A tryptophan sits on a helix of our target, a glyoxalase/fosfomycin resistance/dioxygenase domain-containing protein from Myxococcota. With nearby leucines, a proline and a phenylalanine, it forms the patch we are looking at. Our binder is a nanobody.

Here is the target: MELCLLPVLDPRGAAPFYEQLGFVVVAADDEEVVMERPGLQLVLEKTDALEPDDGKPRLTLRVSLDVLDRVWKRDERDEPTLPGPTLSPEGAFEYRARDPSGNRVRITAPLPEPEGAA

Here is the starting binder: QVQLVESGGGLVQPGGSLRLSCAASGFTLSDYDSSWVRQAPGEGFEWVSSITSDGSTYDGDSAKGRFTTSRDDAKNTLYLQMSNLQPEDTGVYYCATWKFYPPSPFKFSWGQGTQVTVSS

In silico complex, binder last:
Amino acid sequence: MELCLLPVLDPRGAAPFYEQLGFVVVAADDEEVVMERPGLQLVLEKTDALEPDDGKPRLTLRVSLDVLDRVWKRDERDEPTLPGPTLSPEGAFEYRARDPSGNRVRITAPLPEPEGAA
Amino acid sequence: QVQLVESGGGLVQPGGSLRLSCAASGFTLSDYDSSWVRQAPGEGFEWVSSITSDGSTYDGDSAKGRFTTSRDDAKNTLYLQMSNLQPEDTGVYYCATWKFYPPSPFKFSWGQGTQVTVSS
Repeated sequence: MELCLLPVLDPRGAAPFYEQLGFVVVAADDEEVVMERPGLQLVLEKTDALEPDDGKPRLTLRVSLDVLDRVWKRDERDEPTLPGPTLSPEGAFEYRARDPSGNRVRITAPLPEPEGAA
Repeated sequence: QVQLVESGGGLVQPGGSLRLSCAASGFTLSDYDSSWVRQAPGEGFEWVSSITSDGSTYDGDSAKGRFTTSRDDAKNTLYLQMSNLQPEDTGVYYCATWKFYPPSPFKFSWGQGTQVTVSS
């Protein structure tokens, strides 16, 4: 089980963003929300100020294409000029999202397989 | 109607070369990102290489140094130039195109595949 601690401005307010990525809440109070998905525990820890944005993702997750598409559709609906998903250097789809605090979250999804393949 | 047709596969000896083609009809190929994938007998799919709409290429581990992906916009055709082929390169090779459209949904198309067999 890997552990990721992620500073956020509002732990309870950020949790729905991570639930759409396959996390479930396992513990919560005013200072932190603990969430899990297979192989990863995420702790959303309250902070009054985020560290300066260095352009790097705070978290990279492999998800299904359906999840990646839903995250992009939500963002595109709210801001239609946002760049959509692209091809990653490892040959997967990639979308660079932001959580409610502005943290960079990189999600990837595999290419679909050809129909009728064994 | 959108169609992708792969061709150029066949039987080659180890060390040989082949050029695979993927002819697109019903749409402009350079408006899309494209990929080559392959499936060896009894195995899952392996990503081979990709080319973006703007012409940038990405190669998988099996393709680096041996395979080159290119696109001829005038012929609306994607190519995979394979050299120094080995028996482990045997499989069915597929081309695919894809594009995210505003508003969704995602668009994705496959060809039928072309067989490459590398054997003495």

Every structure and binding outcome here is computed, and none is measured. Numbering runs sequentially along each chain, with no antibody scheme.

That tryptophan is W72. At the start, the binder's CDR3 lays F100 against it and gathers W98, F100, F106 and F108 around target F93. The binder's framework joins in, with W47 on the target's E90 and G91, and F45 and W110 on its E113 and P114. We compare each candidate with the template, the best design so far.

We begin with S50L and F108L, and the predicted change in binding is a large decrease. In the template, S50 of CDR2 grazes target L87, while F108 rests on target F93 and P112. The candidate cannot be placed reliably, so we cannot say which substitution does the harm.

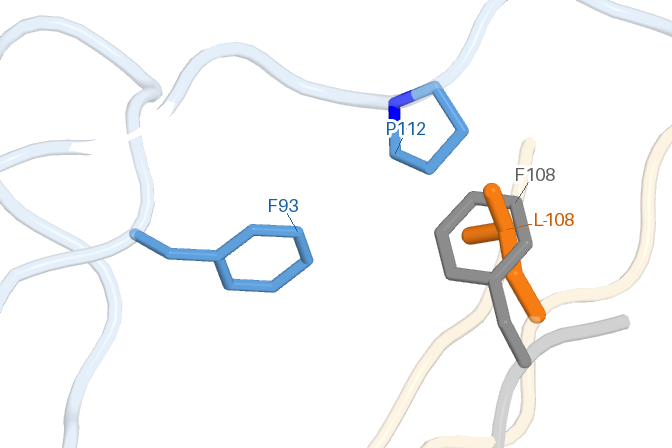
F108L beside target F93 and P112, with the old side chain gray, the new one orange and target residues blue. Only one of the repeated predictions is pictured each time, with dashes for its possible hydrogen bonds; the text goes by what most predictions agree on, which may be fewer bonds.

W98Y in CDR3 makes a better predicted binder than the template. Tyrosine keeps tryptophan's contacts with target L87 and F93 and adds L111 and P112, while binder D33 gains a hydrogen bond to the L87 backbone. The smaller ring may settle more easily among these nonpolar residues. This becomes our template.

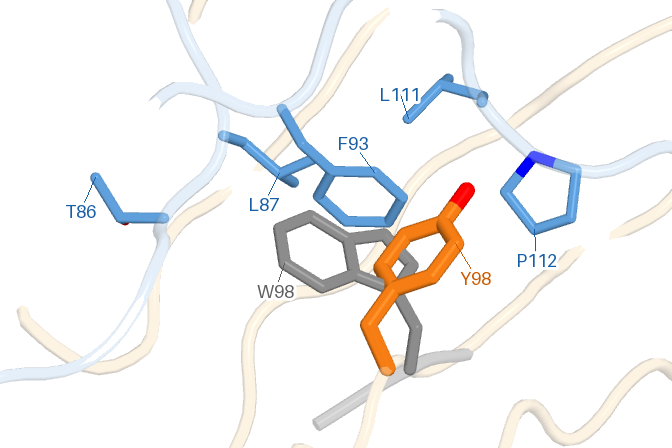
W98Y among target L87, F93, L111 and P112.

Think of S35L, I51W and Y58N together as about neutral for predicted binding. L35 in CDR1 meets target L87, but in CDR2, W51 finds no lasting partner and N58 gives up target S88 and P89. Binder D33 also loses its hydrogen bond. Gains and losses may cancel, and we keep the template.

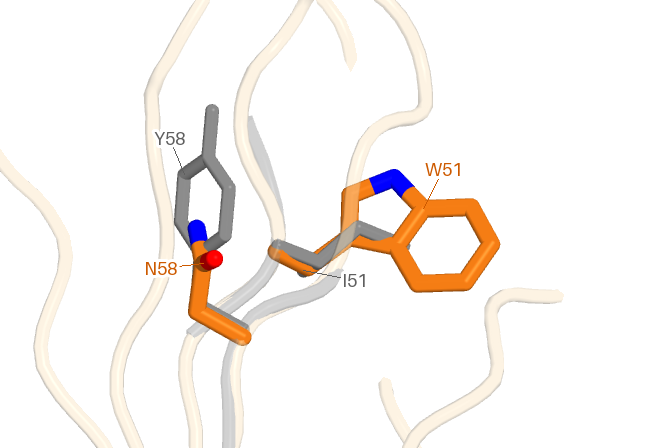
Y58N and I51W, with the old binder laid onto the new pose and no target residue close enough to draw.

The binder bearing D33M falls far below the template in the prediction. Methionine at this CDR1 position lacks the carboxylate that bonds to the backbone of target L87. That may matter in this template, but we have no dependable structure to check.

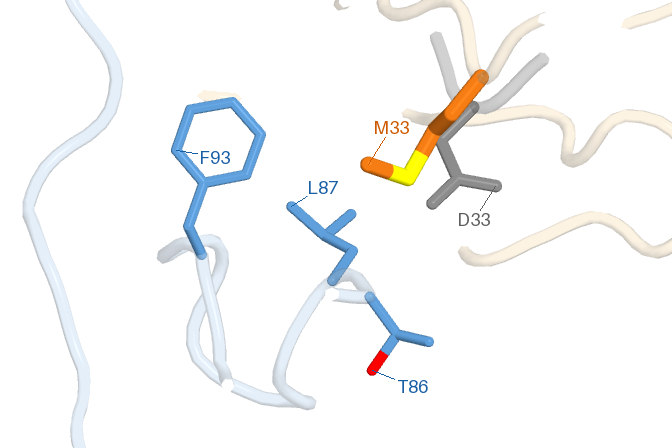
D33M beside target T86, L87 and F93.

After S34R, S50P and Y101F, one in each CDR, the binder is expected to bind far more loosely. The serines only brush target L87, and Y101 only brushes target W72, so the old contacts explain little. No clear pose emerges; perhaps arginine or proline disturbs the nanobody's own fold.

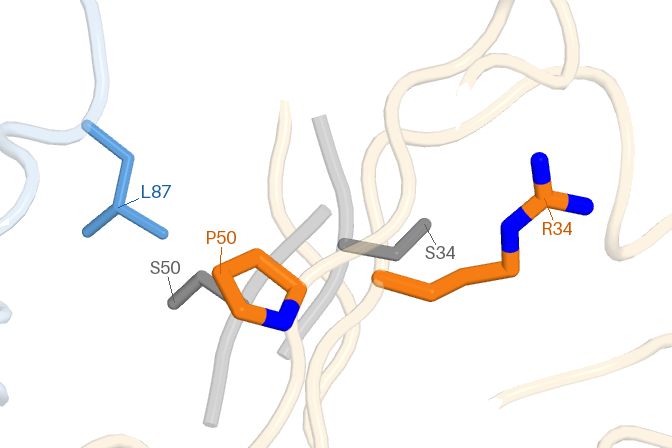
S50P and S34R near target L87.

Introduced into the template, Y58S, S104G and F106L produce little net change in modelled binding. S58 keeps target P89 but loses S88, and L106 keeps target L65 but loses D69. The backbone of G104, in CDR3, bonds to target K73, possibly compensating. The template stays.

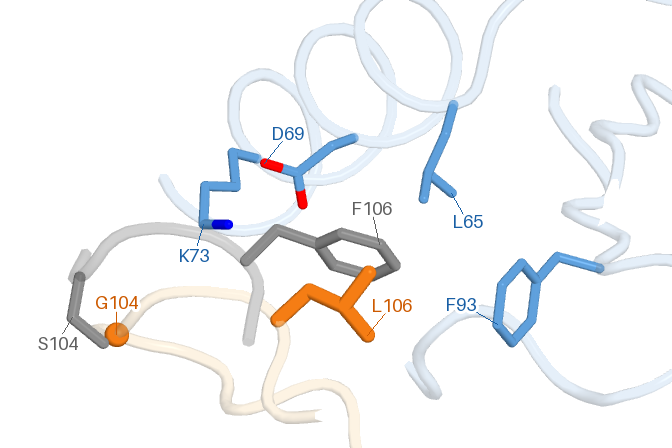
F106L and S104G with target L65, D69, K73 and F93.

For Y98E, F100L and Y101F, the computed change is a steep drop, with no trustworthy pose. In the template, Y98 and F100 cover a largely nonpolar surface including target W72, L87 and F93. A charge and a smaller side chain plausibly suit it poorly, though the effects cannot be separated.

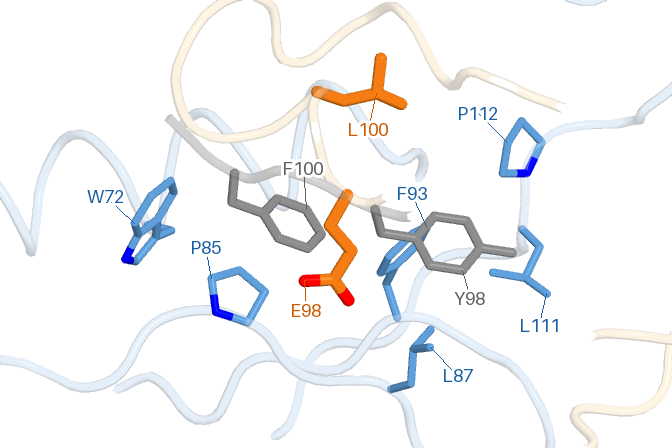
Y98E and F100L with target W72, P85, L87 and F93.

Y58L alone makes a poorer predicted binder than the template. The side chain leaves target S88 and P89 for L87, and binder D33 loses its hold on that leucine. The candidate containing Y58N has similar losses without a penalty, so contacts do not fully explain this.

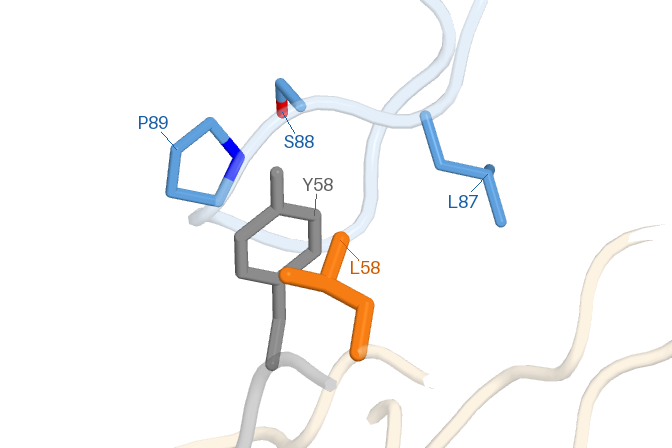
Y58L beside target L87, S88 and P89.

Think of D33A, Y98K and F100M as a large predicted downgrade. Together they remove a hydrogen bond to target L87, put a charge by target F93 and take a ring away from target W72. Any of these could contribute, and the candidate finds no convincing placement.

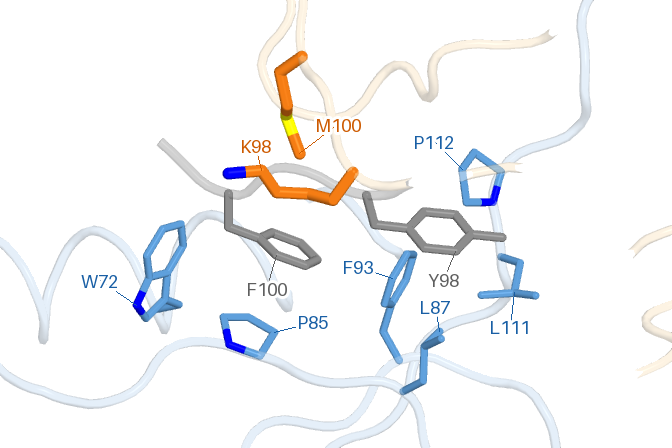
Y98K and F100M, laid onto the template's pose, near target W72, L87 and F93.

The binder bearing Y58Q and P102H is predicted to outperform the template. Q58 makes no steady contact, and position 102 in CDR3 trades target E76 for K73. The pose shifts: binder D33 lets go of target L87, while binder W47 forms a backbone-to-backbone hydrogen bond with target P89. We carry both substitutions forward in the new template.

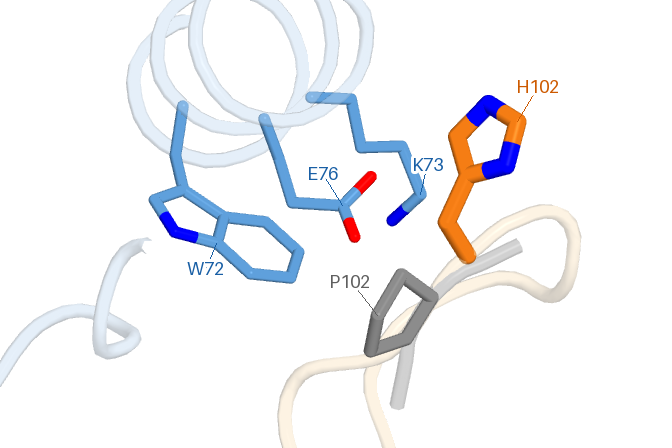
P102H beside target W72, K73 and E76.

After Y101P, the modelled binder holds on far more loosely. The backbone of Y101 bonds to target K73, whereas proline only skims the helix. Binder S104 loses its own bond to K73, and binder F100 leaves target W72. Proline's rigid backbone probably reshapes the loop.

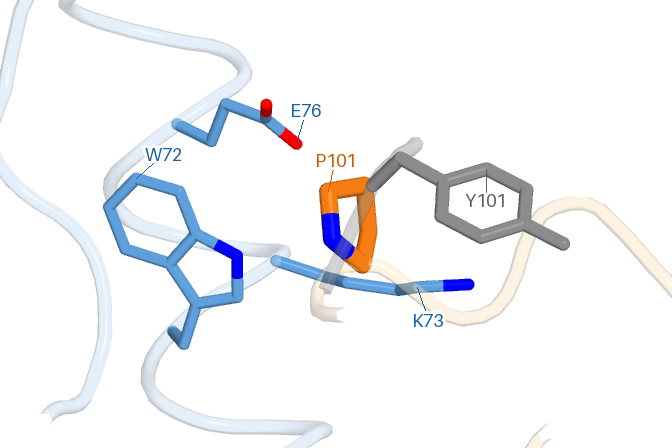
Y101P near target W72, K73 and E76.

Introduced together, Y98W, H102P and F106P produce a loss in predicted binding. W98 adds target L87, and P102 trades target K73 for W72 and E76. But P106 no longer reaches target L65, and binder W47 loses its backbone bond, losses that may outweigh the gains.

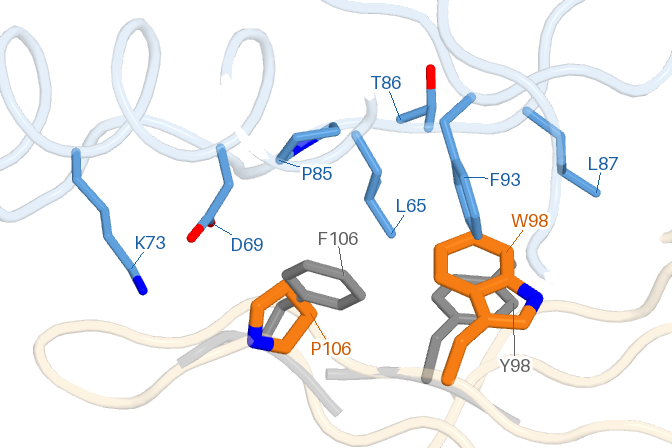
Y98W and F106P with target L65, D69, L87 and F93.

For Y101P with H102P, the predicted change is a large decrease. Both original residues contact target K73, and the candidate has no reliable pose. Returning proline to 102 evidently does not rescue proline at 101.

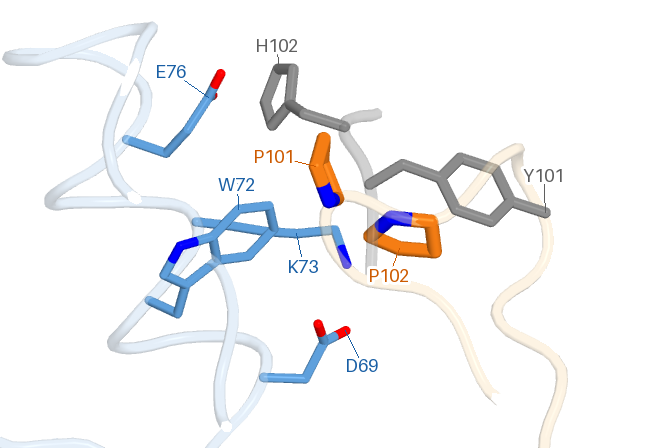
H102P and Y101P, laid onto the template's pose, near target W72, K73 and E76.

F100K makes a far poorer predicted binder than the template. The phenylalanine nestles among target L65, D69, W72, P85 and F93, and with lysine no credible complex forms. This single substitution isolates the position, and the likely cost is losing a ring while burying a charge in a mostly oily pocket.

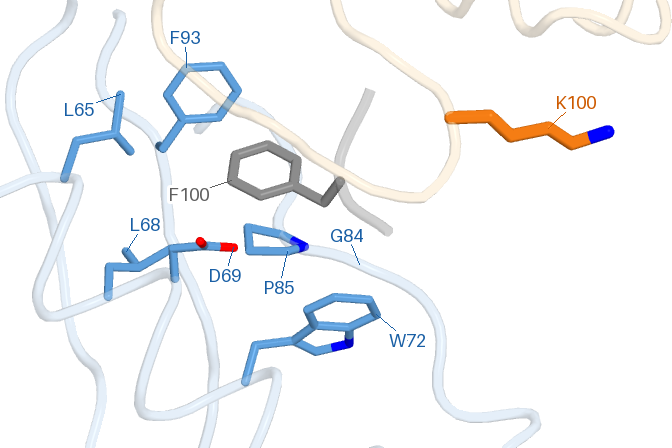
F100K, laid onto the template's pose, among target L65, W72, P85 and F93.

Think of Q58Y as roughly neutral for computed binding. Tyrosine regains target S88 and P89, but the pose shifts and binder W47 loses its bond to P89. The template keeps Q58, and the tie suggests that P102H supplied the earlier gain.

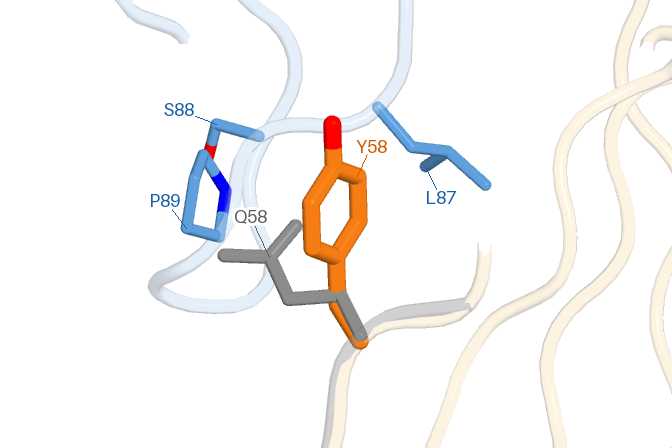
Q58Y near target L87, S88 and P89, with the old binder laid onto the new pose.

The binder bearing F100L, F106V and F108Y is predicted to fall well short of the template, a large loss. The original rings span the target from L65 and W72 across to P112. Shrinking two and adding a hydroxyl to the other may spoil that fit, though there is no firm pose to inspect.

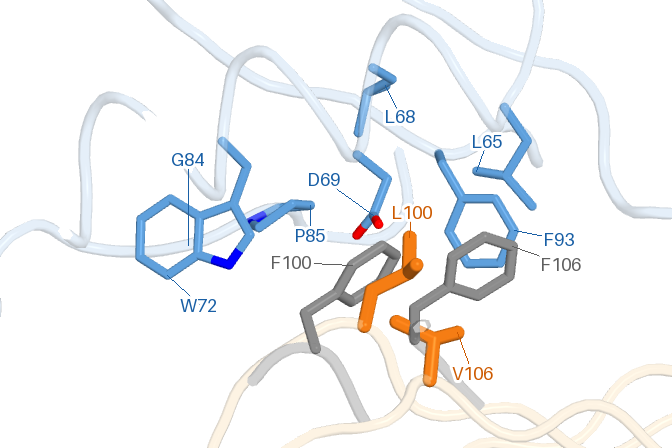
F100L and F106V with target L65, D69, W72 and F93.

After S53N, Y98W and F106L, the binder is expected to bind more loosely. Position 53 in CDR2 has no steady partner either way. W98 adds target L87, but L106 loses target D69, and binder Y101 loses its bond to target K73, hinting at a less well seated loop.

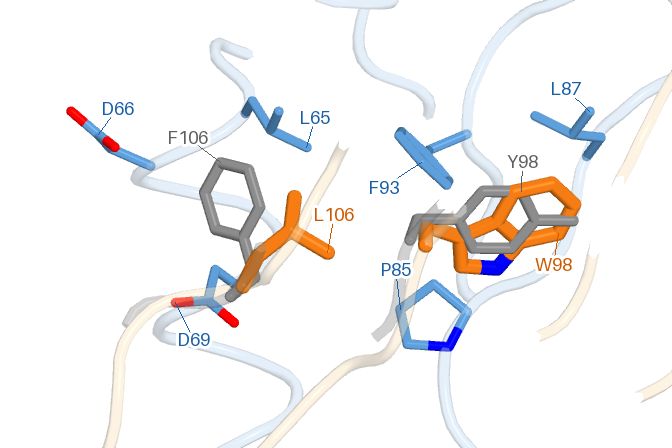
F106L and Y98W with target L65, D69, L87 and F93.

Introduced into the template, Y98W and H102P produce a loss in modelled binding. W98 again reaches target L87 and P102 moves to target E76, while the backbone bonds from binder W47 and Y101 disappear. Every candidate restoring W98 has slipped, consistent with a preference for tyrosine.

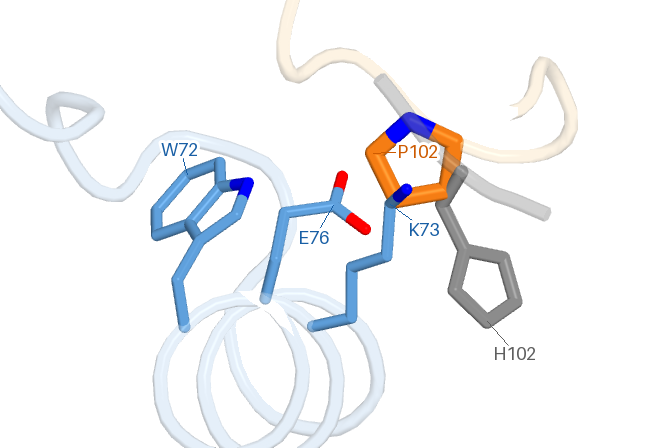
H102P beside target W72, K73 and E76.

For D33M, H102P and P103R, the predicted change is a large increase. The pose shifts, and where D33 has no steady partner, M33 lies against target T86, L87 and F93. P102 trades target K73 for W72 and E76. P103 only grazes K73, but R103 forms a salt bridge with E76. D33M alone fares badly in an earlier template, so its value seems to depend on its surroundings, and no one substitution gets the credit. All three are kept.

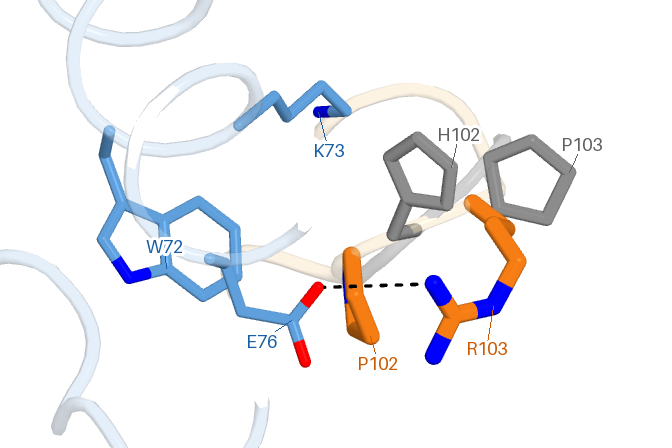
H102P and P103R with target W72, K73 and E76.

That candidate is the best overall, with a confidently modelled interface and far better predicted binding than the start. It differs from the start by D33M, Y58Q, W98Y and P103R.

Here is its sequence: QVQLVESGGGLVQPGGSLRLSCAASGFTLSDYMSSWVRQAPGEGFEWVSSITSDGSTQDGDSAKGRFTTSRDDAKNTLYLQMSNLQPEDTGVYYCATYKFYPRSPFKFSWGQGTQVTVSS

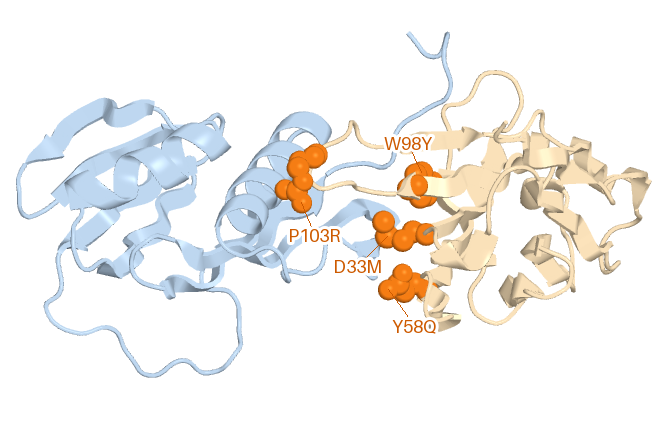
The whole final complex, with the target pale blue, the binder pale orange and side chains that differ from the start as orange spheres.

So what does this target want? The predictions favor an aromatic core in CDR3: F100 in the pocket by target W72, tyrosine over tryptophan at 98 against target F93, L111 and P112, and F106 and F108 alongside, though leucine at 106 is tolerated in one combination. The binder's framework residues F45, W47 and W110 cover the target's neighboring loops.

Along the helix, they favor a binder loop whose backbone at 101 and 104 bonds to target K73. The best combination adds arginine at 103 facing target E76 and methionine at 33 against target L87. Binder position 58 takes glutamine or tyrosine about equally, and leucine less well.

They steer us away from proline at 101, from lysine at 100, and from combinations that charge position 98 or strip rings from 100 or 108. And they suggest judging each substitution in the company of its neighbors.